# Fitting a nanobody to ribosomal protein bS20

A lone isoleucine sits among the charged and polar side chains of the helical surface we are looking at today. That surface, rich in lysine and arginine, belongs to our target, the small ribosomal subunit protein bS20 from Erysipelotrichaceae. Our binder is a nanobody of 119 residues. Every structure and outcome here comes from computation, and none from experiment.

Here is the target: MAIIASNAKRTKTNRKSEAANKSQRSSLKTSLRSFNSAIESGDKEKAEILFNQSNSLLDKSITSNIHHKNYVARKKSDLSLKLNSLK

And here is the starting binder: QVQLVESGGGLVQAGGSLRLSCGASGTISSFNEMGWYRQASGKQRELVASIRSSGRAAYADSVKGRFTISRDNAKNTVYLQMNSLKPEDTAVYYCKAEQETRPDDYEYWGQGTQVTVSS

In silico complex, binder last:
Amino acid sequence: MAIIASNAKRTKTNRKSEAANKSQRSSLKTSLRSFNSAIESGDKEKAEILFNQSNSLLDKSITSNIHHKNYVARKKSDLSLKLNSLK
Amino acid sequence: QVQLVESGGGLVQAGGSLRLSCGASGTISSFNEMGWYRQASGKQRELVASIRSSGRAAYADSVKGRFTISRDNAKNTVYLQMNSLKPEDTAVYYCKAEQETRPDDYEYWGQGTQVTVSS
Repeated sequence: MAIIASNAKRTKTNRKSEAANKSQRSSLKTSLRSFNSAIESGDKEKAEILFNQSNSLLDKSITSNIHHKNYVARKKSDLSLKLNSLK
Repeated sequence: QVQLVESGGGLVQAGGSLRLSCGASGTISSFNEMGWYRQASGKQRELVASIRSSGRAAYADSVKGRFTISRDNAKNTVYLQMNSLKPEDTAVYYCKAEQETRPDDYEYWGQGTQVTVSS
């Protein structure tokens, strides 16, 4: 059995020249964290609102070249599964 | 520097059980979320189950009632108990851990462990 590790991937840069993209990345990250918090607390109504908001921000991240479409598709699927778990 | 190592995969008869484990090593703080994904041949990787540090779990509909996710926060280890296995559960199972830090979030993935369910 090999102990070969997965590597962490950073999804942003701290450069001054990317200040406009920083705001968009921050908004998406905030929305995703808020969604996870709503899931954690079992607040289905808030989770549904944040689900829609996060999907919209994920779609925008493709056109802004922040995330690849494959990443976005996986994240949308994950959000759907988590929202459905709040029965 | 974080390393995720899966174990517990193998070949099993339909109706059987397996327990997957995934431990984290390296210089580690705690993870906000850990989970299991799977990828069958020719299909996209899909979330099977996830668990927050609080213990709140989420499951794909296809595995509800058959699989149970749990975690040991002190060991940064996540487990997947898989009961009543079906041939359609055949896939490579990947461990994922997610760490929410400032300024960024980090995702870590294991190499995967094969689960094969024979009819």

We number each chain sequentially, without an antibody scheme. At the start, the binder's CDR2 loop lies by that isoleucine, the target's Ile39, and its neighbours Asn36 and Glu40. CDR3 faces the target's Lys29, Arg33, Arg74 and Lys75, while the framework covers Arg74, Asp78 and Leu81. Each variant is built on the best design so far and judged against it. Replacements are always in the binder.

## 1. Arg52Phe

The grip of the Arg52Phe variant on the target is predicted to tighten. In CDR2, the arginine lies against the target's Asn36 and Glu40 and forms a salt bridge with Glu40. Phenylalanine gives up the bridge, stays against both residues and also covers Ile39, which the binder's Arg56 no longer rests on. Burying a hydrophobic patch seems to be worth more here than an exposed charge pair. We carry Phe52 forward.

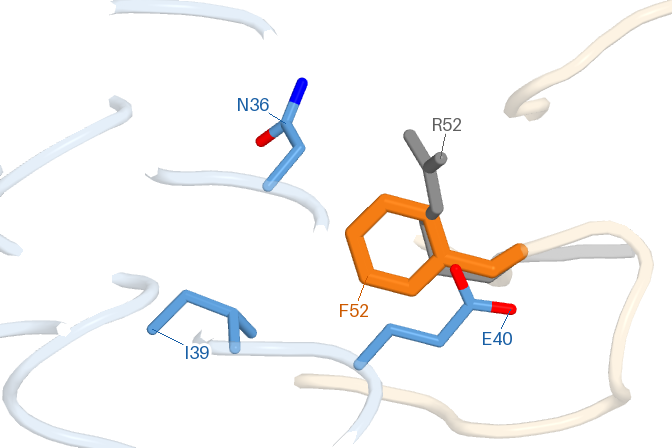
Arg52Phe beside Asn36, Ile39 and Glu40, with the old side chain gray, the new one orange and the target's residues blue. Only one of the repeated predictions is pictured each time, with dashes for its possible hydrogen bonds; some don't hold up in repeat predictions, and the text doesn't count them.

## 2. Phe52Arg and Glu100Asp

Introduced into the best design so far, Phe52Arg and Glu100Asp produce a predicted loss in binding. Arginine regains its bridge to the target's Glu40, but leaves Ile39 and comes near the like charge of Lys82. In CDR3, Asp100 leans on the target's Arg33 as the glutamate does, while the binder's Asp105 loses its bridge to that arginine. Undoing the first replacement could explain the loss, though Asp100 may contribute.

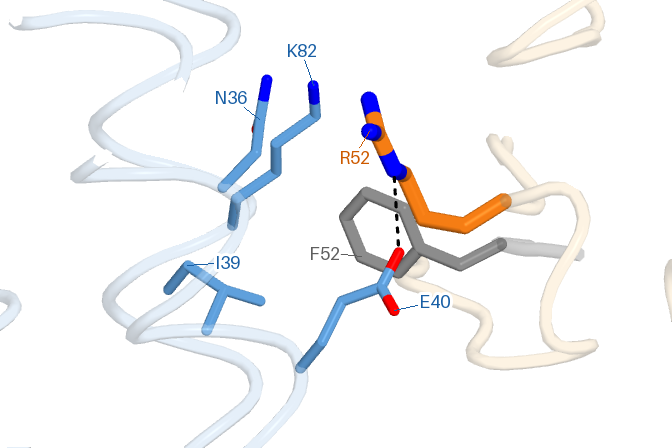
Phe52Arg with the target's Asn36, Ile39, Glu40 and Lys82.

## 3. Phe52Ser

The Phe52Ser variant's modelled grip on the target is looser than before. Serine makes a hydrogen bond to the target's Glu40, but the ring's packing across Asn36, Ile39 and Glu40 is gone, and the binder shifts position. A small polar group apparently cannot make up for that surface.

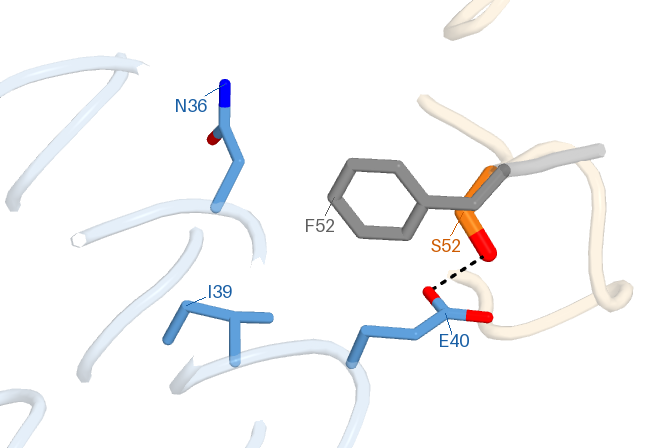
Phe52Ser with the target's Asn36, Ile39 and Glu40.

## 4. Phe52Leu

If Phe52Leu is made, the binder is expected to bind the target worse. Leucine keeps contact with the target's Glu40 but lets go of Asn36 and Ile39. So being hydrophobic does not seem to be enough, and the reach and flat face of the ring probably matter.

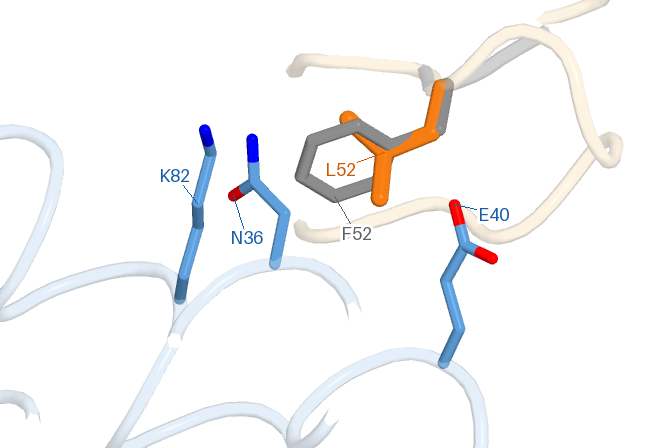
Phe52Leu near the target's Asn36, Glu40 and Lys82, with the old binder laid onto the new pose.

## 5. Ser54Pro

Once Ser54Pro is introduced, the nanobody becomes a weaker binder in the prediction. This CDR2 serine hydrogen-bonds to the target's Glu40. Proline still sits against Glu40, but has neither a hydroxyl nor a backbone NH to donate. The lost bond, or a stiffened loop, may outweigh a new contact between the binder's Phe52 and the target's Lys82.

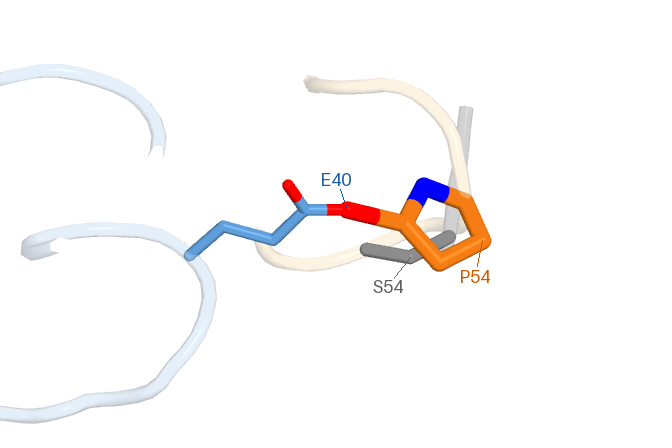
Ser54Pro next to the target's Glu40.

## 6. Ser54Leu and Tyr59Lys

With Ser54Leu and Tyr59Lys, the computed grip on the target neither tightens nor loosens. Leucine has no hydroxyl either, yet it lies against the target's Glu40 and bonds to it through the backbone. Set beside proline, this suggests that the hydrogen bond matters more than which group supplies it. At CDR2 position 59, tyrosine and lysine both just graze the target's Leu81. We keep neither replacement.

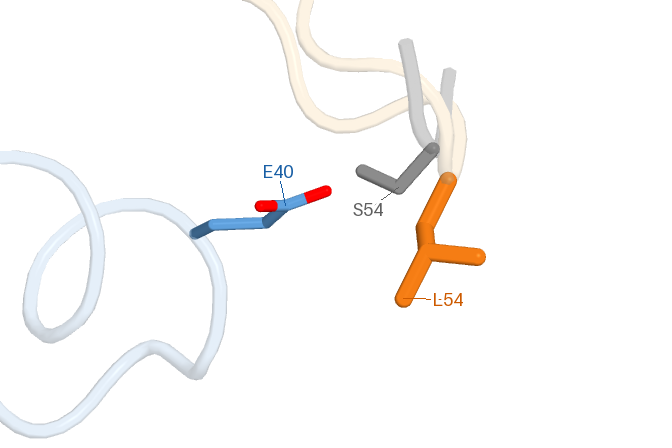
Ser54Leu next to the target's Glu40.

## 7. Phe52Thr

Put into the best design so far, Phe52Thr produces a loss in predicted binding. The model cannot place this variant on the target with confidence, so we have no new contacts to read. Threonine is plausibly too short to cover the target's Asn36, Ile39 and Glu40 as the ring does.

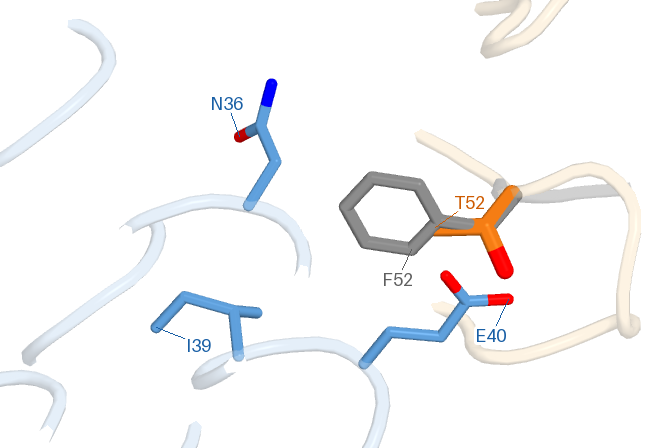
Phe52Thr by the target's Asn36, Ile39 and Glu40, with the variant laid onto the earlier design's pose.

## 8. Asp104Thr

The Asp104Thr variant's predicted grip is no tighter or looser than before. In CDR3, the aspartate forms a salt bridge with the target's Lys29, whereas threonine only brushes it. That bridge appears to add little, perhaps because water competes well for both charges. Asp104 stays.

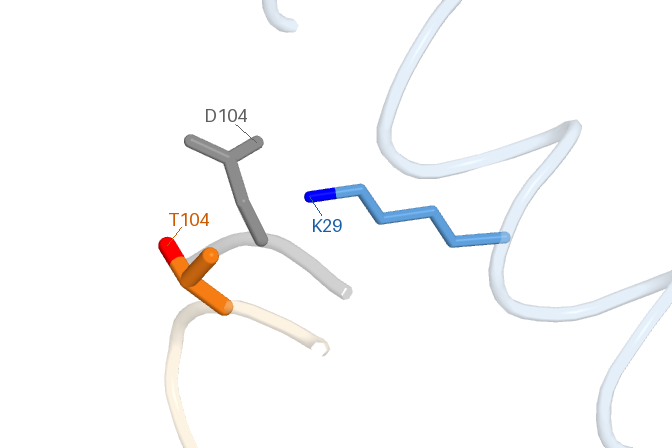
Asp104Thr beside the target's Lys29.

## 9. Tyr59Phe, Asp104Tyr and Glu107Asp

If Tyr59Phe, Asp104Tyr and Glu107Asp are made together, the binder is predicted to bind worse. Position 59 remains at the fringe of the target's Leu81, and Tyr104 trades the Lys29 bridge for a glancing contact with Arg33. In CDR3, Glu107 pairs with the target's Arg74 and Lys75, but the shorter aspartate holds no lasting contact. That makes position 107 our likeliest suspect, although no variant tests it alone.

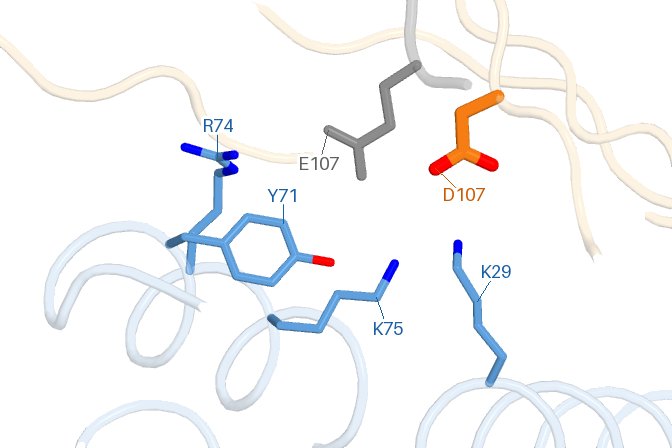
Glu107Asp with the target's Lys29, Tyr71, Arg74 and Lys75.

## 10. Thr101Ser and Asp104Asn

Once Thr101Ser and Asp104Asn are introduced, the modelled binder is neither tighter nor weaker. CDR3 loses the backbone hydrogen bond between Thr101 and the target's Arg33, along with the salt bridge to Lys29, leaving only light contact with each. Neither interaction seems essential, and we move on without these replacements.

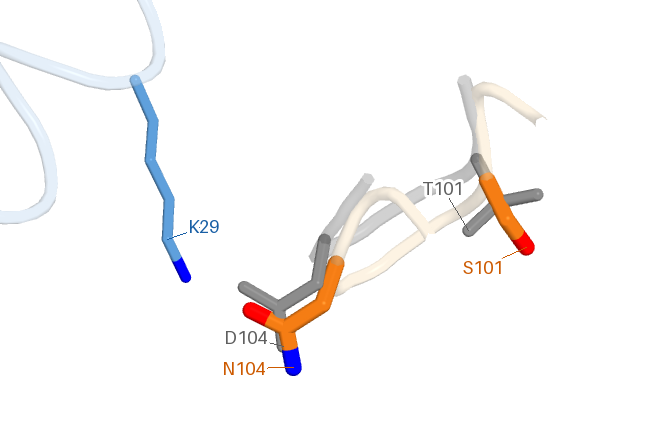
Asp104Asn and Thr101Ser with the target's Lys29, the old binder laid onto the new pose.

## 11. Phe52Asn and Asp105Thr

With Phe52Asn and Asp105Thr, the predicted grip on the target loosens a great deal. The pair removes both the ring over the target's Ile39 and the CDR3 salt bridge to Arg33, and no reliable bound arrangement emerges. Losing the ring fits our earlier results, but we cannot divide the damage between the two.

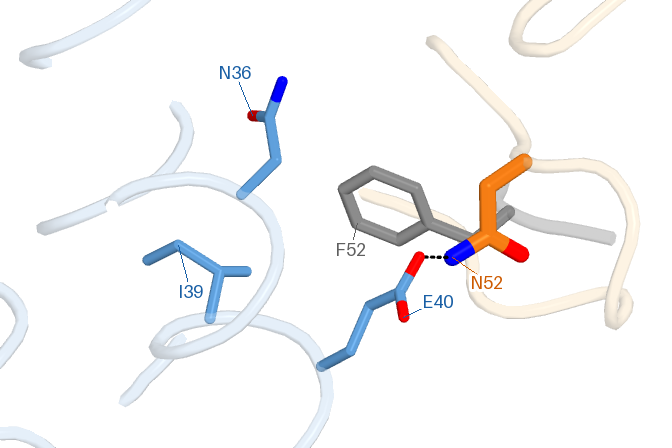
Phe52Asn with the target's Asn36, Ile39 and Glu40.

## 12. Ser53Arg and Glu100Tyr

Added to the best design so far, Ser53Arg and Glu100Tyr produce a computed gain in binding. In CDR2, Ser53 has no stable contact, and arginine just reaches the target's Glu40. In CDR3, Glu100 lies along the target's Arg33 without forming a salt bridge. Tyrosine keeps that packing, as suits an aromatic ring beside an arginine, and adds a hydrogen bond to Asn36. The contacts point toward Tyr100, but the gain belongs to the pair, and both go forward.

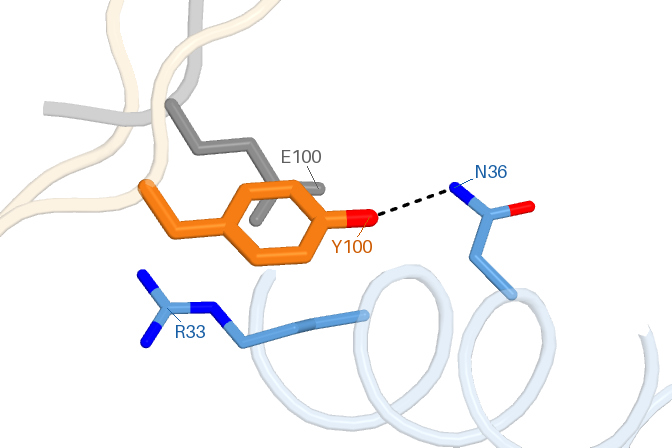
Glu100Tyr with the target's Arg33 and Asn36.

## 13. Tyr59Ser

The Tyr59Ser variant's expected grip is about the same as before. Tyrosine skims the target's Leu81, and serine skims Leu81 and Ser85. Since removing a whole ring makes so little difference, this side chain probably bears little load. Tyr59 remains for now.

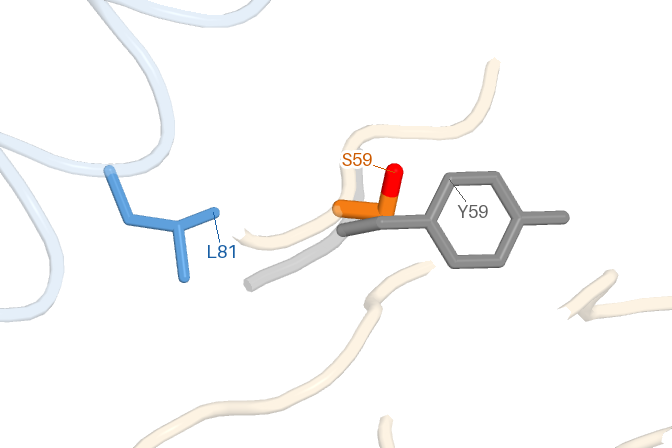
Tyr59Ser near the target's Leu81.

## 14. Asp104Glu

If Asp104Glu is made, the binder is predicted to bind equally well. Glutamate keeps the charge but loses the bridge to the target's Lys29, making only faint contact with it and with Arg33. Elsewhere, the binder's Tyr37 settles against the target's Arg74. Position 104 again looks tolerant, and we leave it as aspartate.

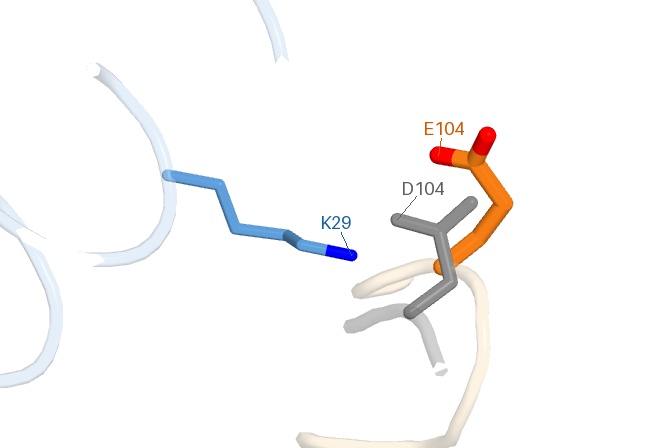
Asp104Glu beside the target's Lys29.

## 15. Lys96Trp

Once Lys96Trp is introduced, the nanobody becomes a tighter binder in the model. At the base of CDR3, the lysine holds a positive charge close to the target's Arg74 and Lys75. Tryptophan hardly meets Arg74, so relief of repulsion is a likelier explanation than its own packing.

The surroundings change too. The binder's Tyr37 gains packing and a hydrogen bond with the target's Arg74, and Tyr59 gains a backbone bond to Ser85. Backbone hydrogen bonds from the binder's Ser54, Arg56 and Thr101 to the target's Glu40, Ile39 and Arg33, respectively, are lost. We carry Trp96 forward.

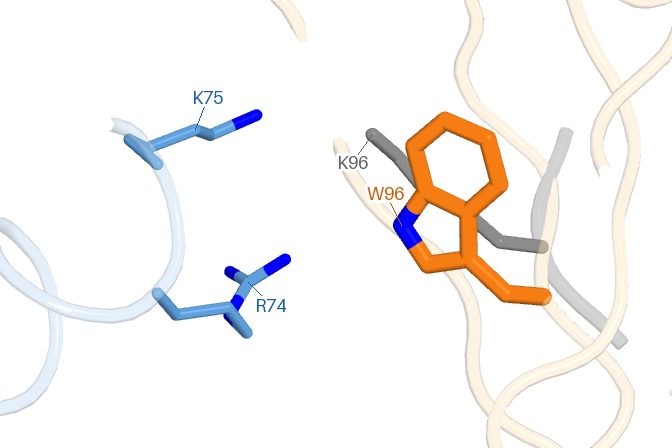
Lys96Trp facing the target's Arg74 and Lys75.

## 16. Arg56Gly

The grip of the Arg56Gly variant is predicted to hold steady. By now this CDR2 arginine rests against the target's Glu40, and glycine offers no persistent contact in its place. The side chain appears dispensable, but with nothing gained we retain it.

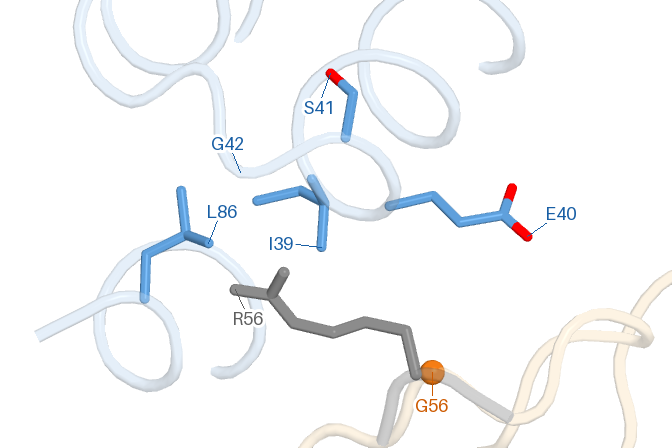
Arg56Gly with the target's Ile39, Glu40, Ser41, Gly42 and Leu86.

## 17. Glu33Tyr, Phe52Ile and Asp105Ile

Introduced into the best design so far, Glu33Tyr, Phe52Ile and Asp105Ile produce no net change in predicted binding. Ile52 makes only slight contact with the target's Ile39 and Glu40. In CDR1, however, Tyr33 exchanges a salt bridge with the target's Lys82 for packing against Asn36, Ile39 and Lys82, plus a hydrogen bond to Asn36. Ile105 drops the bridge to the target's Arg33 and lies against Lys29 and Leu32. The binder's Ser54 lets go of Glu40, while its Asn32 bonds there instead.

One reading is that Tyr33 takes over the patch Phe52 vacates, so an aromatic ring can serve from another position. None of these replacements is kept.

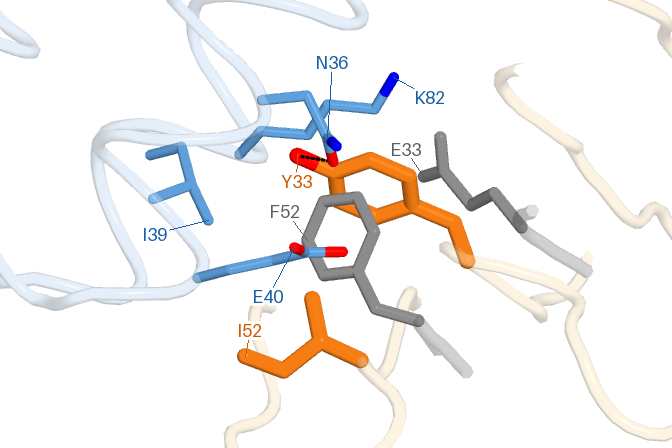
Glu33Tyr and Phe52Ile with the target's Asn36, Ile39, Glu40 and Lys82.

## 18. Ser50Tyr, Tyr59Ser and Pro103Glu

With Ser50Tyr, Tyr59Ser and Pro103Glu, the variant's computed grip is tighter than before. In CDR2, Ser50 scarcely reaches the target's Lys82. Tyrosine spans Ile39, Leu81 and Lys82 and hydrogen-bonds to Ser85, a natural fit for a nonpolar patch with a polar rim. Ser59 gives up its predecessor's backbone bond to Ser85, and Glu103 keeps proline's backbone bond to the target's Lys29.

Elsewhere, the binder's Glu33 bonds to Asn36, and Thr101 and Arg102 make backbone bonds to Arg33 and Lys29, while Ser54 and Ala58 lose some packing. Tyr50 is the most plausible source of the gain, though it is not isolated. All three go forward.

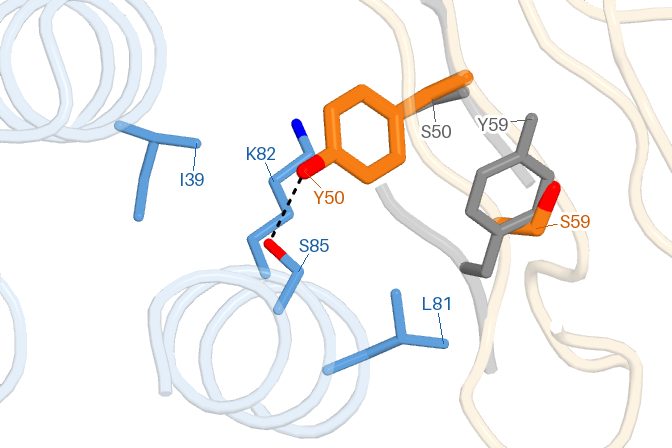
Ser50Tyr and Tyr59Ser with the target's Ile39, Leu81, Lys82 and Ser85.

## 19. Tyr50Asp and Thr101Tyr

If Tyr50Asp and Thr101Tyr are made, the binder is expected to bind worse. Aspartate abandons the target's Ile39, Leu81 and Ser85, and hardly engages Lys82 despite its opposite charge. Tyr101 loses the backbone bond to the target's Arg33. An earlier variant loses that bond without penalty, so the missing ring at position 50 is the likelier cause, though Tyr101 may share the blame.

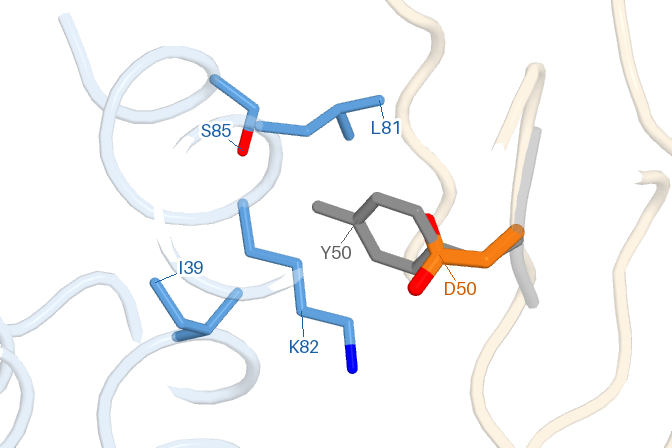
Tyr50Asp with the target's Ile39, Leu81, Lys82 and Ser85.

## What this target wants

The best design overall is variant 18, which carries Ser50Tyr, Arg52Phe, Ser53Arg, Tyr59Ser, Lys96Trp, Glu100Tyr and Pro103Glu. It is predicted to bind far better than the starting nanobody, with a confidently modelled interface.

Here is its sequence: QVQLVESGGGLVQAGGSLRLSCGASGTISSFNEMGWYRQASGKQRELVAYIFRSGRAASADSVKGRFTISRDNAKNTVYLQMNSLKPEDTAVYYCWAEQYTREDDYEYWGQGTQVTVSS

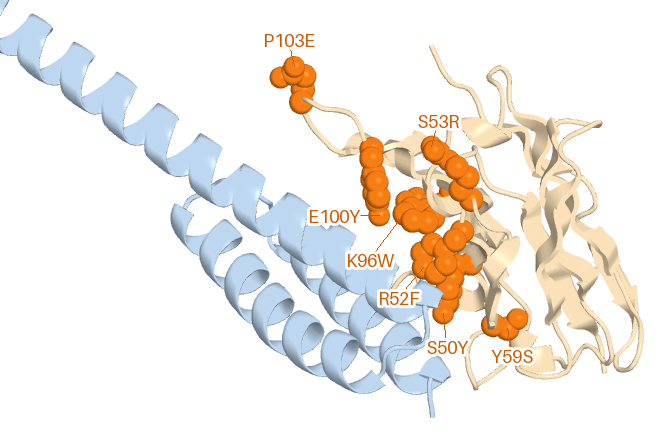
The whole final complex, with the target pale blue, the binder pale orange and the side chains that differ from the start as orange spheres.

Above all, the predictions favor aromatic cover around the target's Ile39. The binder's Phe52 supplies it on the Asn36 and Glu40 side, and Tyr50 on the side of Leu81, Lys82 and Ser85. With less direct evidence, they favor a tyrosine at binder position 100, lying along the target's Arg33 and bonding to Asn36, and a residue at position 54 that can hydrogen-bond to Glu40.

Opposite the target's Arg74 and Lys75, the predictions favor uncharged tryptophan over lysine at binder position 96, and probably a full-length glutamate at 107. The binder's Glu98 and framework residues Tyr37, Leu47 and Trp109 also support the modelled interface, but remain untested. Binder positions 56, 59 and 104 look forgiving.

What the predictions disfavor is a small, polar or aliphatic side chain at 52 with no other ring to cover the patch, proline at 54, and lysine at 96 facing the target's positive cluster. Charged as this target is, they favor a well-seated ring over a salt bridge wherever giving up that ring would leave Ile39 poorly covered.